Replacements in a minibinder against NADPH-dependent FMN reductase

The target is NADPH-dependent FMN reductase from Paenibacillaceae.

Target sequence: MHKVVILSGSPNASSRLIGMTNYIRQSLSDAGFQTAAVNVVDLPPEDLVYTRFNSPHIIAANELIEQADAVIIASPVYKASFTGVLKAYIDLLPQKGFEGKIITPVFIAGSMAHLLSIDYSLKPVLASMGARQYTKSIFATDSSITREQLESGEYVFTIDVDTQSRLSEVVQELTNYLQK

Starting binder: LNFYLLKYQIYLAYMQPFPEAFSIDADDDAEGEDGELSPEDEAAVERYVRLIFLVDSIEELANQ

A model of the two together, with the target as the first chain:
Amino acid sequence: MHKVVILSGSPNASSRLIGMTNYIRQSLSDAGFQTAAVNVVDLPPEDLVYTRFNSPHIIAANELIEQADAVIIASPVYKASFTGVLKAYIDLLPQKGFEGKIITPVFIAGSMAHLLSIDYSLKPVLASMGARQYTKSIFATDSSITREQLESGEYVFTIDVDTQSRLSEVVQELTNYLQK
Amino acid sequence: LNFYLLKYQIYLAYMQPFPEAFSIDADDDAEGEDGELSPEDEAAVERYVRLIFLVDSIEELANQ
């Protein structure tokens, strides 16, 4: 059984990114993948800020990435880039932490102006860490995902049909690469 | 042909005259302008996106 990790750089529970990561995680599970999540906001902030390579929390997260066959790297676009907190975690991975992994970038942005943010902010970093194989990337805008807050305070996200189709195509692409 | 550098030059050519179009963060519903662009900025983004897709199409053909 192949393992896929969803690595999310969202700094909060209200991000529309969650709609996409929940959808793709469910689709991966339905396709027979073993899934795990690394949500960087769940890591101790002091471990990230002070680069605590030996933290049990960082070591455990890094073991999930090490064991993964594929990594979904998900982030909202802040300041034309993936989030600073995601980069803080990436700094704690091994030098070749993405070698041998299939990478699926998944970005949510406030505008189509950031269409190339994956290419110019994320991919150069990952290339320096040994990433060589990518599926299609998923780039969506805030208009593609409806965010509603329930009376409980929890958020419900509804993804448009086109974005759902693109996420499902990525799962099929991963199946073709890994479960030939 | 260096399509990566070409797309970067196109990006700069649009970002510099239309900096507000490139300043919108994800999930920023509550900021003053609510992530809305003027019609001029929206039109610029549309032209930019079409040009990037055109370059991608040319690159795909060149790699066949």
């Amino acid at each position: 059984m192949h393992k896929v990790v969803i690595l999310s750089g969202s700094p909060n529970a209200s991000s529309r990114l969650i709609g996409m990561t929940n959808y793709i995680r469910q689709s991966l599970s339905d396709a027979g993948f073993q899934t795990a999540a690394v949500n960087v906001v769940d890591l101790p902030p002091e471990d990230l800020v002070y680069t605590r390579f030996n933290s049990p929390h960082i070591i455990a997260a890094n073991e999930l990435i090490e064991q993964a066959d594929a990594v979904i790297i998900a982030s909202p676009v802040y300041k034309a880039s993936f989030t600073g907190v995601l980069k803080a975690y990436i700094d704690l991975l091994p030098q070749k932490g993405f070698e041998g992994k299939i990478i699926t970038p998944v970005f949510i942005a406030g505008s189509m102006a950031h269409l190339l943010s994956i290419d110019y902010s994320l991919k150069p970093v990952l290339a320096s860490m040994g990433a060589r194989q990518y599926t299609k990337s998923i780039f969506a805008t805030d208009s593609s995902i409806t965010r509603e807050q329930l009376e409980s305070g929890e958020y419900v996200f509804t993804i448009d049909v086109d974005t759902q189709s693109r996420l499902s195509e990525v799962v099929q692409e991963l199946t073709n690469y890994l479960q030939k | 042909l260096n399509f990566y550098l070409l797309k970067y030059q196109i990006y700069l050519a649009y970002m510099q005259p239309f900096p507000e179009a490139f300043s919108i963060d994800a999930d920023d519903d509550a900021e003053g302008e609510d992530g809305e662009l003027s019609p001029e900025d929206e039109a610029a983004v549309e032209r930019y996106v079409r040009l990037i897709f055109l370059v991608d199409s040319i690159e795909e053909l060149a790699n066949q």

Every structure and effect here is a computed prediction, with no lab measurement behind it.

Trial 1 makes D27N and D29N in the binder's loop. Both aspartates form salt bridges with the target's Arg16, and Asp29 also pairs with its Arg147. Given these replacements, the binder is predicted to bind no differently. The bridges vanish, but backbone hydrogen bonds remain and binder Asp28 picks up the target's Ser15, Pro76 and Tyr78, perhaps compensating. The starting design remains the template, the best design so far.

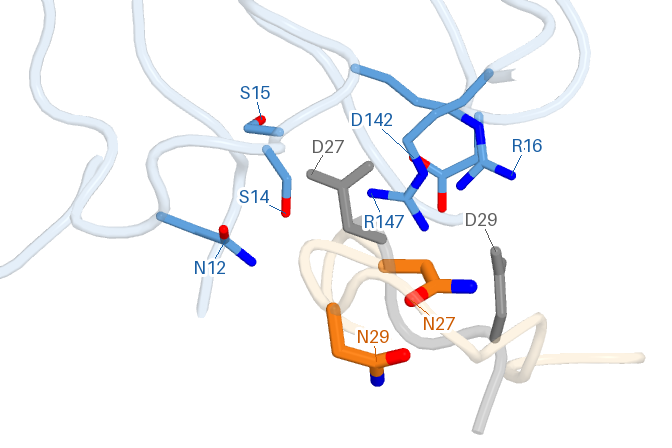
D27N and D29N near target Ser15, Arg16, Asp142 and Arg147, with old side chains gray, new ones orange and target residues blue. Each close-up shows one of several predicted models, with close polar atoms joined by dashes; the text follows the consensus of the predictions, so the two can differ.

Trial 2 makes D25E and V49R. Loop residue Asp25 rests on the target's Tyr78 and forms a salt bridge with its Lys79, while Val49, in helix 2, touches target Met112. If both are applied, predicted binding goes down. Glu25 keeps the bridge and Arg49 reaches target Leu115, which binder Phe53 leaves. Arginine may suit this nonpolar patch poorly, though either replacement could be responsible.

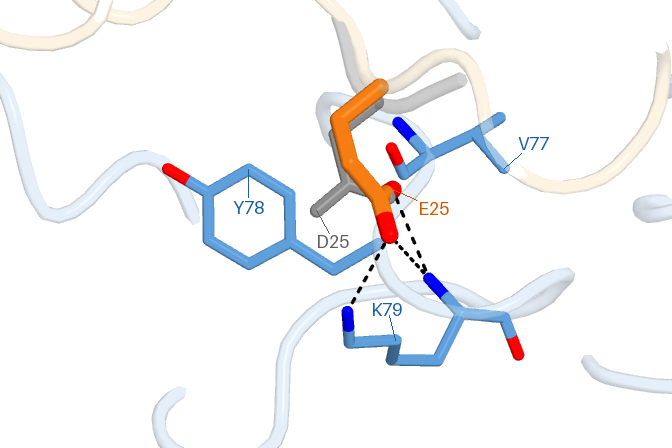
D25E beside target Val77, Tyr78 and Lys79.

Trial 3 makes F22L in the loop and Y48F in helix 2, where both original rings lie against the target's Ala113. The calculations indicate that the pair is neutral toward complex formation. Leu22 moves to target His114, and Phe48 keeps Ala113 while adding target Leu116. The tyrosine hydroxyl seems dispensable here, but the template stays.

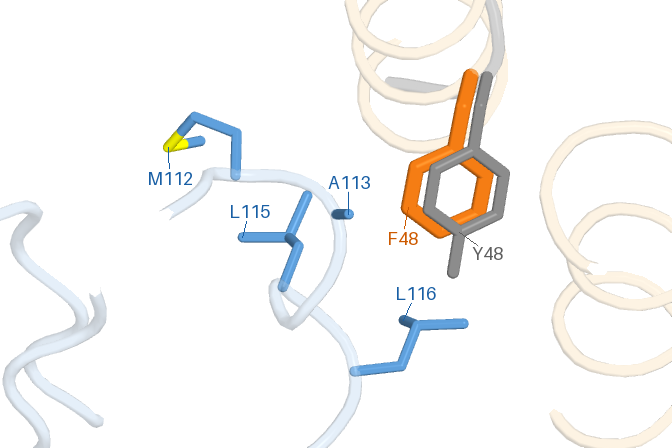
Y48F beside target Met112, Ala113, Leu115 and Leu116.

Trial 4 combines D25E with V49N, again replacing the binder's partners for target Lys79 and Met112. Predicted binding with this pair worsens sharply, and the model cannot place the binder with confidence. Only position 49 differs from trial 2, so asparagine appears more damaging than arginine, perhaps because it lacks a long hydrocarbon stretch to lay against methionine.

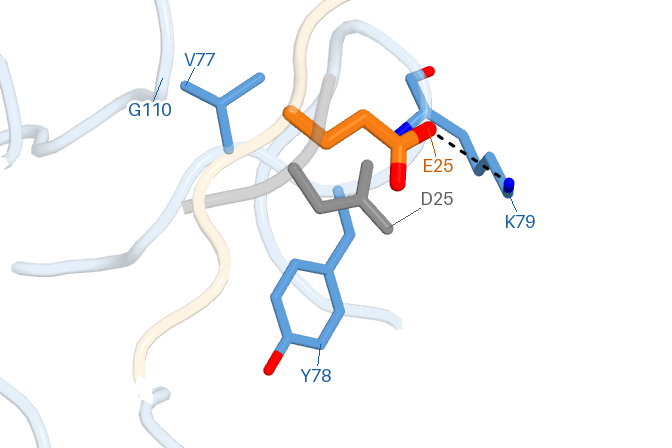
D25E with target Val77, Tyr78, Lys79 and Gly110.

Trial 5 makes I24K and E31A in the loop. Ile24 touches the target's Gly110 and hydrogen bonds through its backbone to target His114, whereas Glu31 has no lasting partner. The pair is likely an improvement and becomes the template. Lys24 keeps the same contacts and Ala31 makes none. Both replacements reduce the loop's net negative charge, but the contacts do not explain the gain.

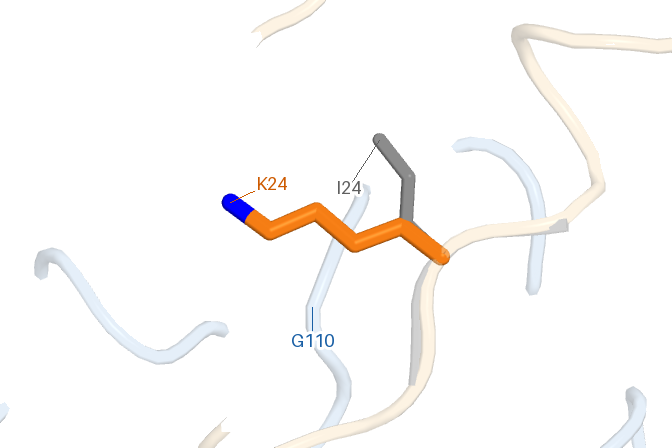
I24K beside target Gly110.

Trial 6 makes D25Q and D27E. Asp25 holds the target's Lys79, and Asp27 engages its Ser15 and Arg16. Computed against the template, the outcome is negative for binding. Glu27 still pairs with Arg16 but leaves Ser15, and Gln25 keeps only target Tyr78. Between them, binder Ala26 loses the target's Pro76, Val77 and Ile108, suggesting that the loop has slipped from its seat.

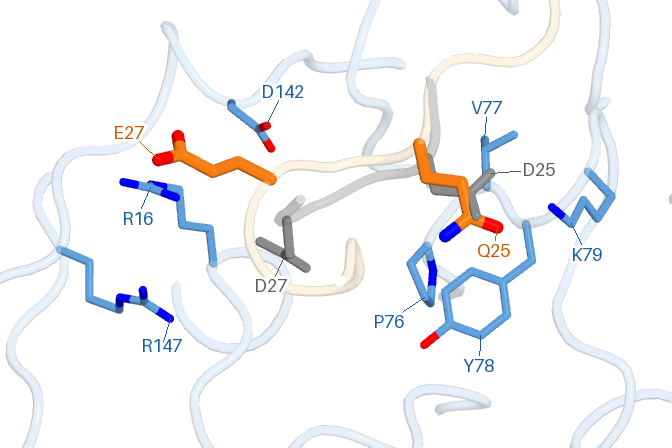
D25Q and D27E near target Arg16, Tyr78, Lys79 and Asp142.

Trial 7 makes Y8L and A26S. Tyr8, in helix 1, lies against the target's Tyr120. Ala26 nestles among target Pro76, Ile108 and Ala109 and shares a backbone hydrogen bond with Val77. With these replacements, the binder is predicted to bind worse. Leu8 preserves its contacts. Ser26 loses Ile108 and hydrogen bonds to target Asp142, while binder Asp28 takes over target Ser15 from Asp27. A hydroxyl may be unwelcome in this nonpolar niche, though losing the ring at position 8 could also matter.

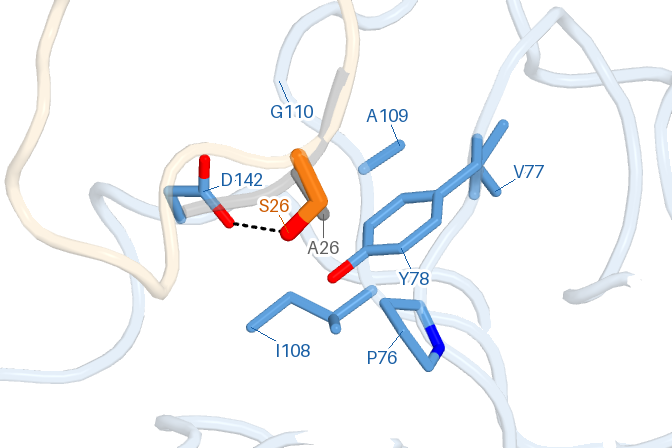
A26S among target Pro76, Val77, Ile108, Ala109 and Asp142.

Trial 8 makes D25S and D29A, replacing the aspartates that pair with the target's Lys79 and with its Arg16 and Arg147. If both are applied, binding is expected to go down. The binder shifts, Ser25 turns to target Asp142, Ala29 has no steady partner, and binder Lys24 loses target Gly110 and His114. Since position 29 loses its charge without apparent cost in trial 1, the missing Lys79 anchor is the likelier cause.

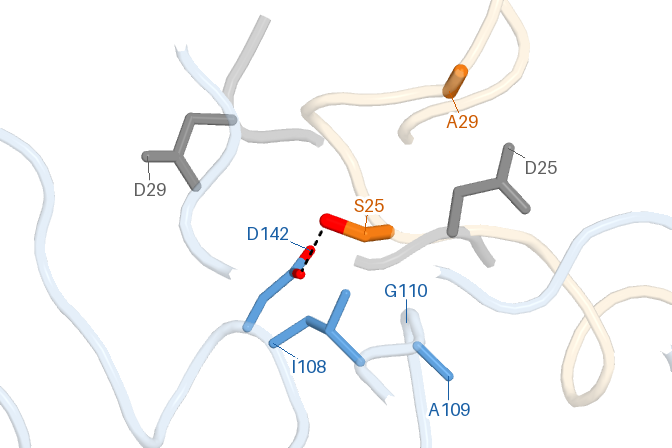
D25S and D29A, with the old binder overlaid on the new pose, and target Ile108, Ala109, Gly110 and Asp142.

Trial 9 makes V45F and I52V in helix 2. Val45 touches the target's Met112 and Ala113, and Ile52 its Leu115 and Leu116. The calculations indicate that the pair strongly disfavors complex formation. Phe45 loses Met112, while Val52 keeps both leucines. The ring may be too bulky and the valine too short for close packing, but their effects cannot be separated.

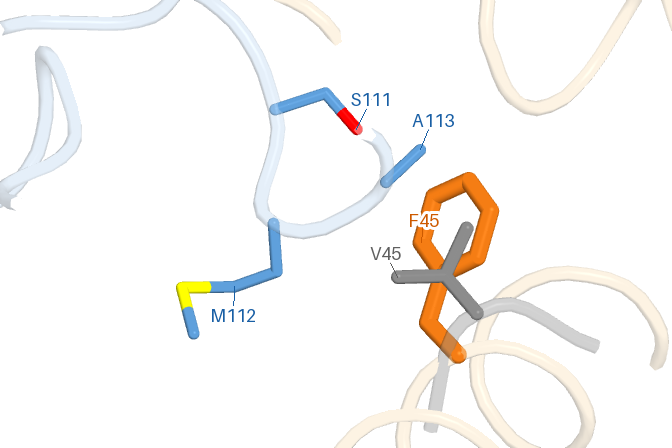
V45F beside target Ser111, Met112 and Ala113.

Trial 10 makes Y11L and F53W. Tyr11, in helix 1, has no consistent target contact, and Phe53, in helix 2, rests on the target's Leu115. Predicted binding with this pair improves, making it the template. Leu11 now meets target Tyr120, Trp53 only grazes target Met112, and binder Val49 gains Leu115. Added nonpolar packing is a plausible reason, although neither replacement is tested alone.

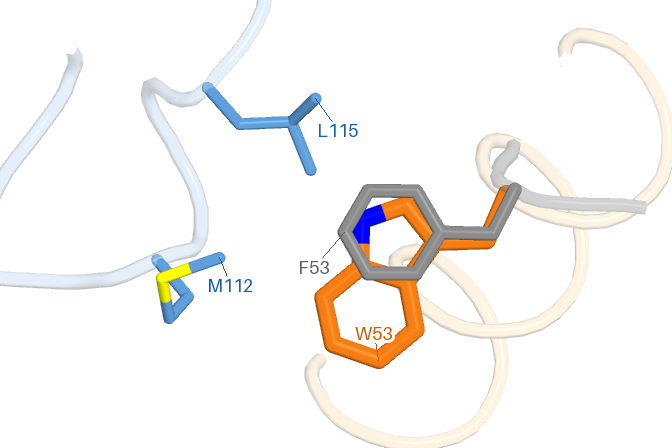
F53W near target Met112 and Leu115.

Trial 11 makes D25N and A26I. Asp25 lies against the target's Tyr78 and Lys79, and Ala26 occupies the niche by its Pro76 and Val77. The pair is likely a large setback. Asn25 retains only a hydrogen bond to the Lys79 backbone. Ile26 gains target Tyr78 and Asp142 but loses Pro76 and the bond to Val77, and binder Asp27 leaves target Ser15. A branched side chain may pry the loop away just as its salt bridge to Lys79 is removed.

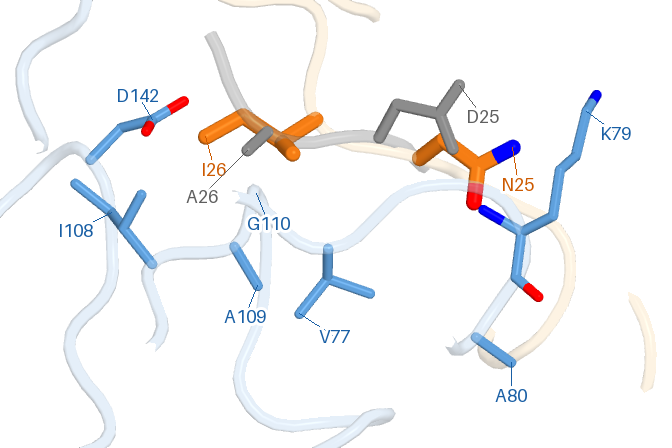
D25N and A26I near target Val77, Lys79, Ile108, Ala109 and Asp142.

Trial 12 makes S23Y and Y48F. Loop residue Ser23 has no stable target partner, and Tyr48 sits on the target's Ala113. Against the template, the computed outcome is negative for binding. Tyr23 finds no partner either, and Phe48 again adds target Leu116. These contacts leave the decline unexplained.

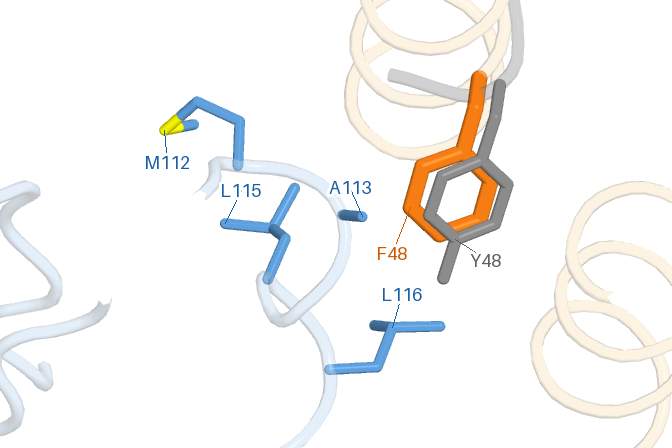
Y48F with target Met112, Ala113, Leu115 and Leu116.

Trial 13 makes P17E, in helix 1, together with S23Y. Neither original residue steadily touches the target. Given this pair, the binder is predicted to bind better, and it becomes the template. The new side chains also lack partners, but binder Phe22 now lies against target His114. The effect may be indirect, with proline's removal letting the helix and adjoining loop settle differently. The decline in trial 12 argues against crediting Tyr23 alone.

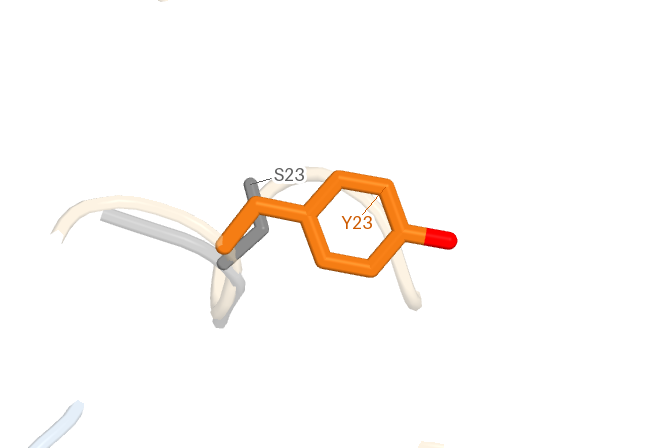
S23Y, with no target residue near enough to draw.

Trial 14 makes L11W and F22I. Leu11 touches the target's Tyr120, and Phe22 its Ala113 and His114. If both are applied, predicted binding goes down steeply. Trp11 leaves Tyr120 and merely brushes Ala113, Ile22 makes only glancing contacts, and binder Tyr48 loses target Leu115. Tryptophan may be too large, and isoleucine's branching near the backbone may fit less well than phenylalanine or the leucine of trial 3.

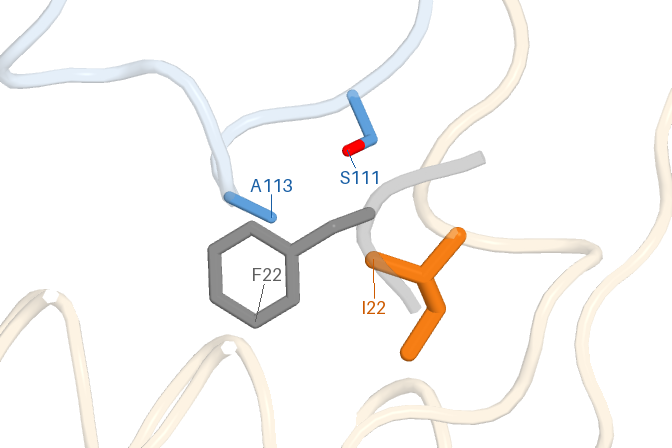
F22I near target Ser111 and Ala113, with the old binder overlaid on the new pose.

Trial 15 makes D27E and Y48F. Asp27 engages the target's Ser15, Arg16 and Arg147, and Tyr48 its Ala113 and Leu115. The calculations indicate a neutral effect on complex formation, so the template stays. Glu27 gives up its salt bridges but keeps hydrogen bonds to Ser15 and the Arg16 backbone, while Phe48 adds target Leu116. This tolerance suggests that D25Q is the costlier replacement in trial 6.

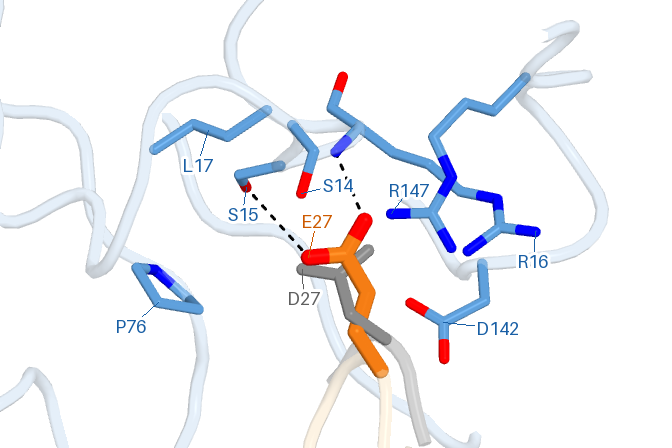
D27E near target Ser15, Arg16, Asp142 and Arg147.

The best design is that of trial 13, carrying Y11L, P17E, S23Y, I24K, E31A and F53W. It is predicted to bind far better than the starting binder, with a confidently modelled interface.

Final binder: LNFYLLKYQILLAYMQEFPEAFYKDADDDAAGEDGELSPEDEAAVERYVRLIWLVDSIEELANQ

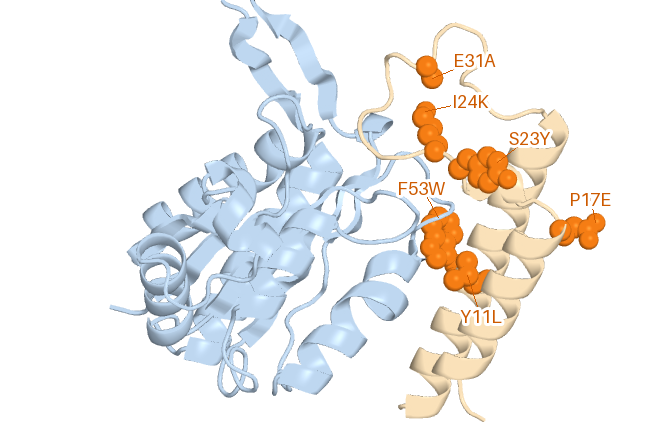
The final complex, with the target pale blue, the binder pale orange and side chains that differ from the start as orange spheres.

For this target, the predictions favor a closely seated loop supported by nonpolar helix packing. In the binder's loop, they favor Asp25 against target Lys79 and a small Ala26 beside target Pro76, Val77 and Ile108. Every pair altering either position fares worse, although none isolates it. Binder positions 27 and 29 face the target's arginines but tolerate some polar alternatives, and position 22 suits phenylalanine or perhaps leucine near target His114.

On the binder's helices, the predictions favor Tyr4, Tyr8 and Leu11 around target Tyr120, and Val45, an aromatic residue at 48, Val49 and Ile52 over the target's Met112, Ala113, Leu115 and Leu116. They argue for avoiding polar side chains at binder position 49 and, more tentatively, extra bulk at 11, 26 and 45.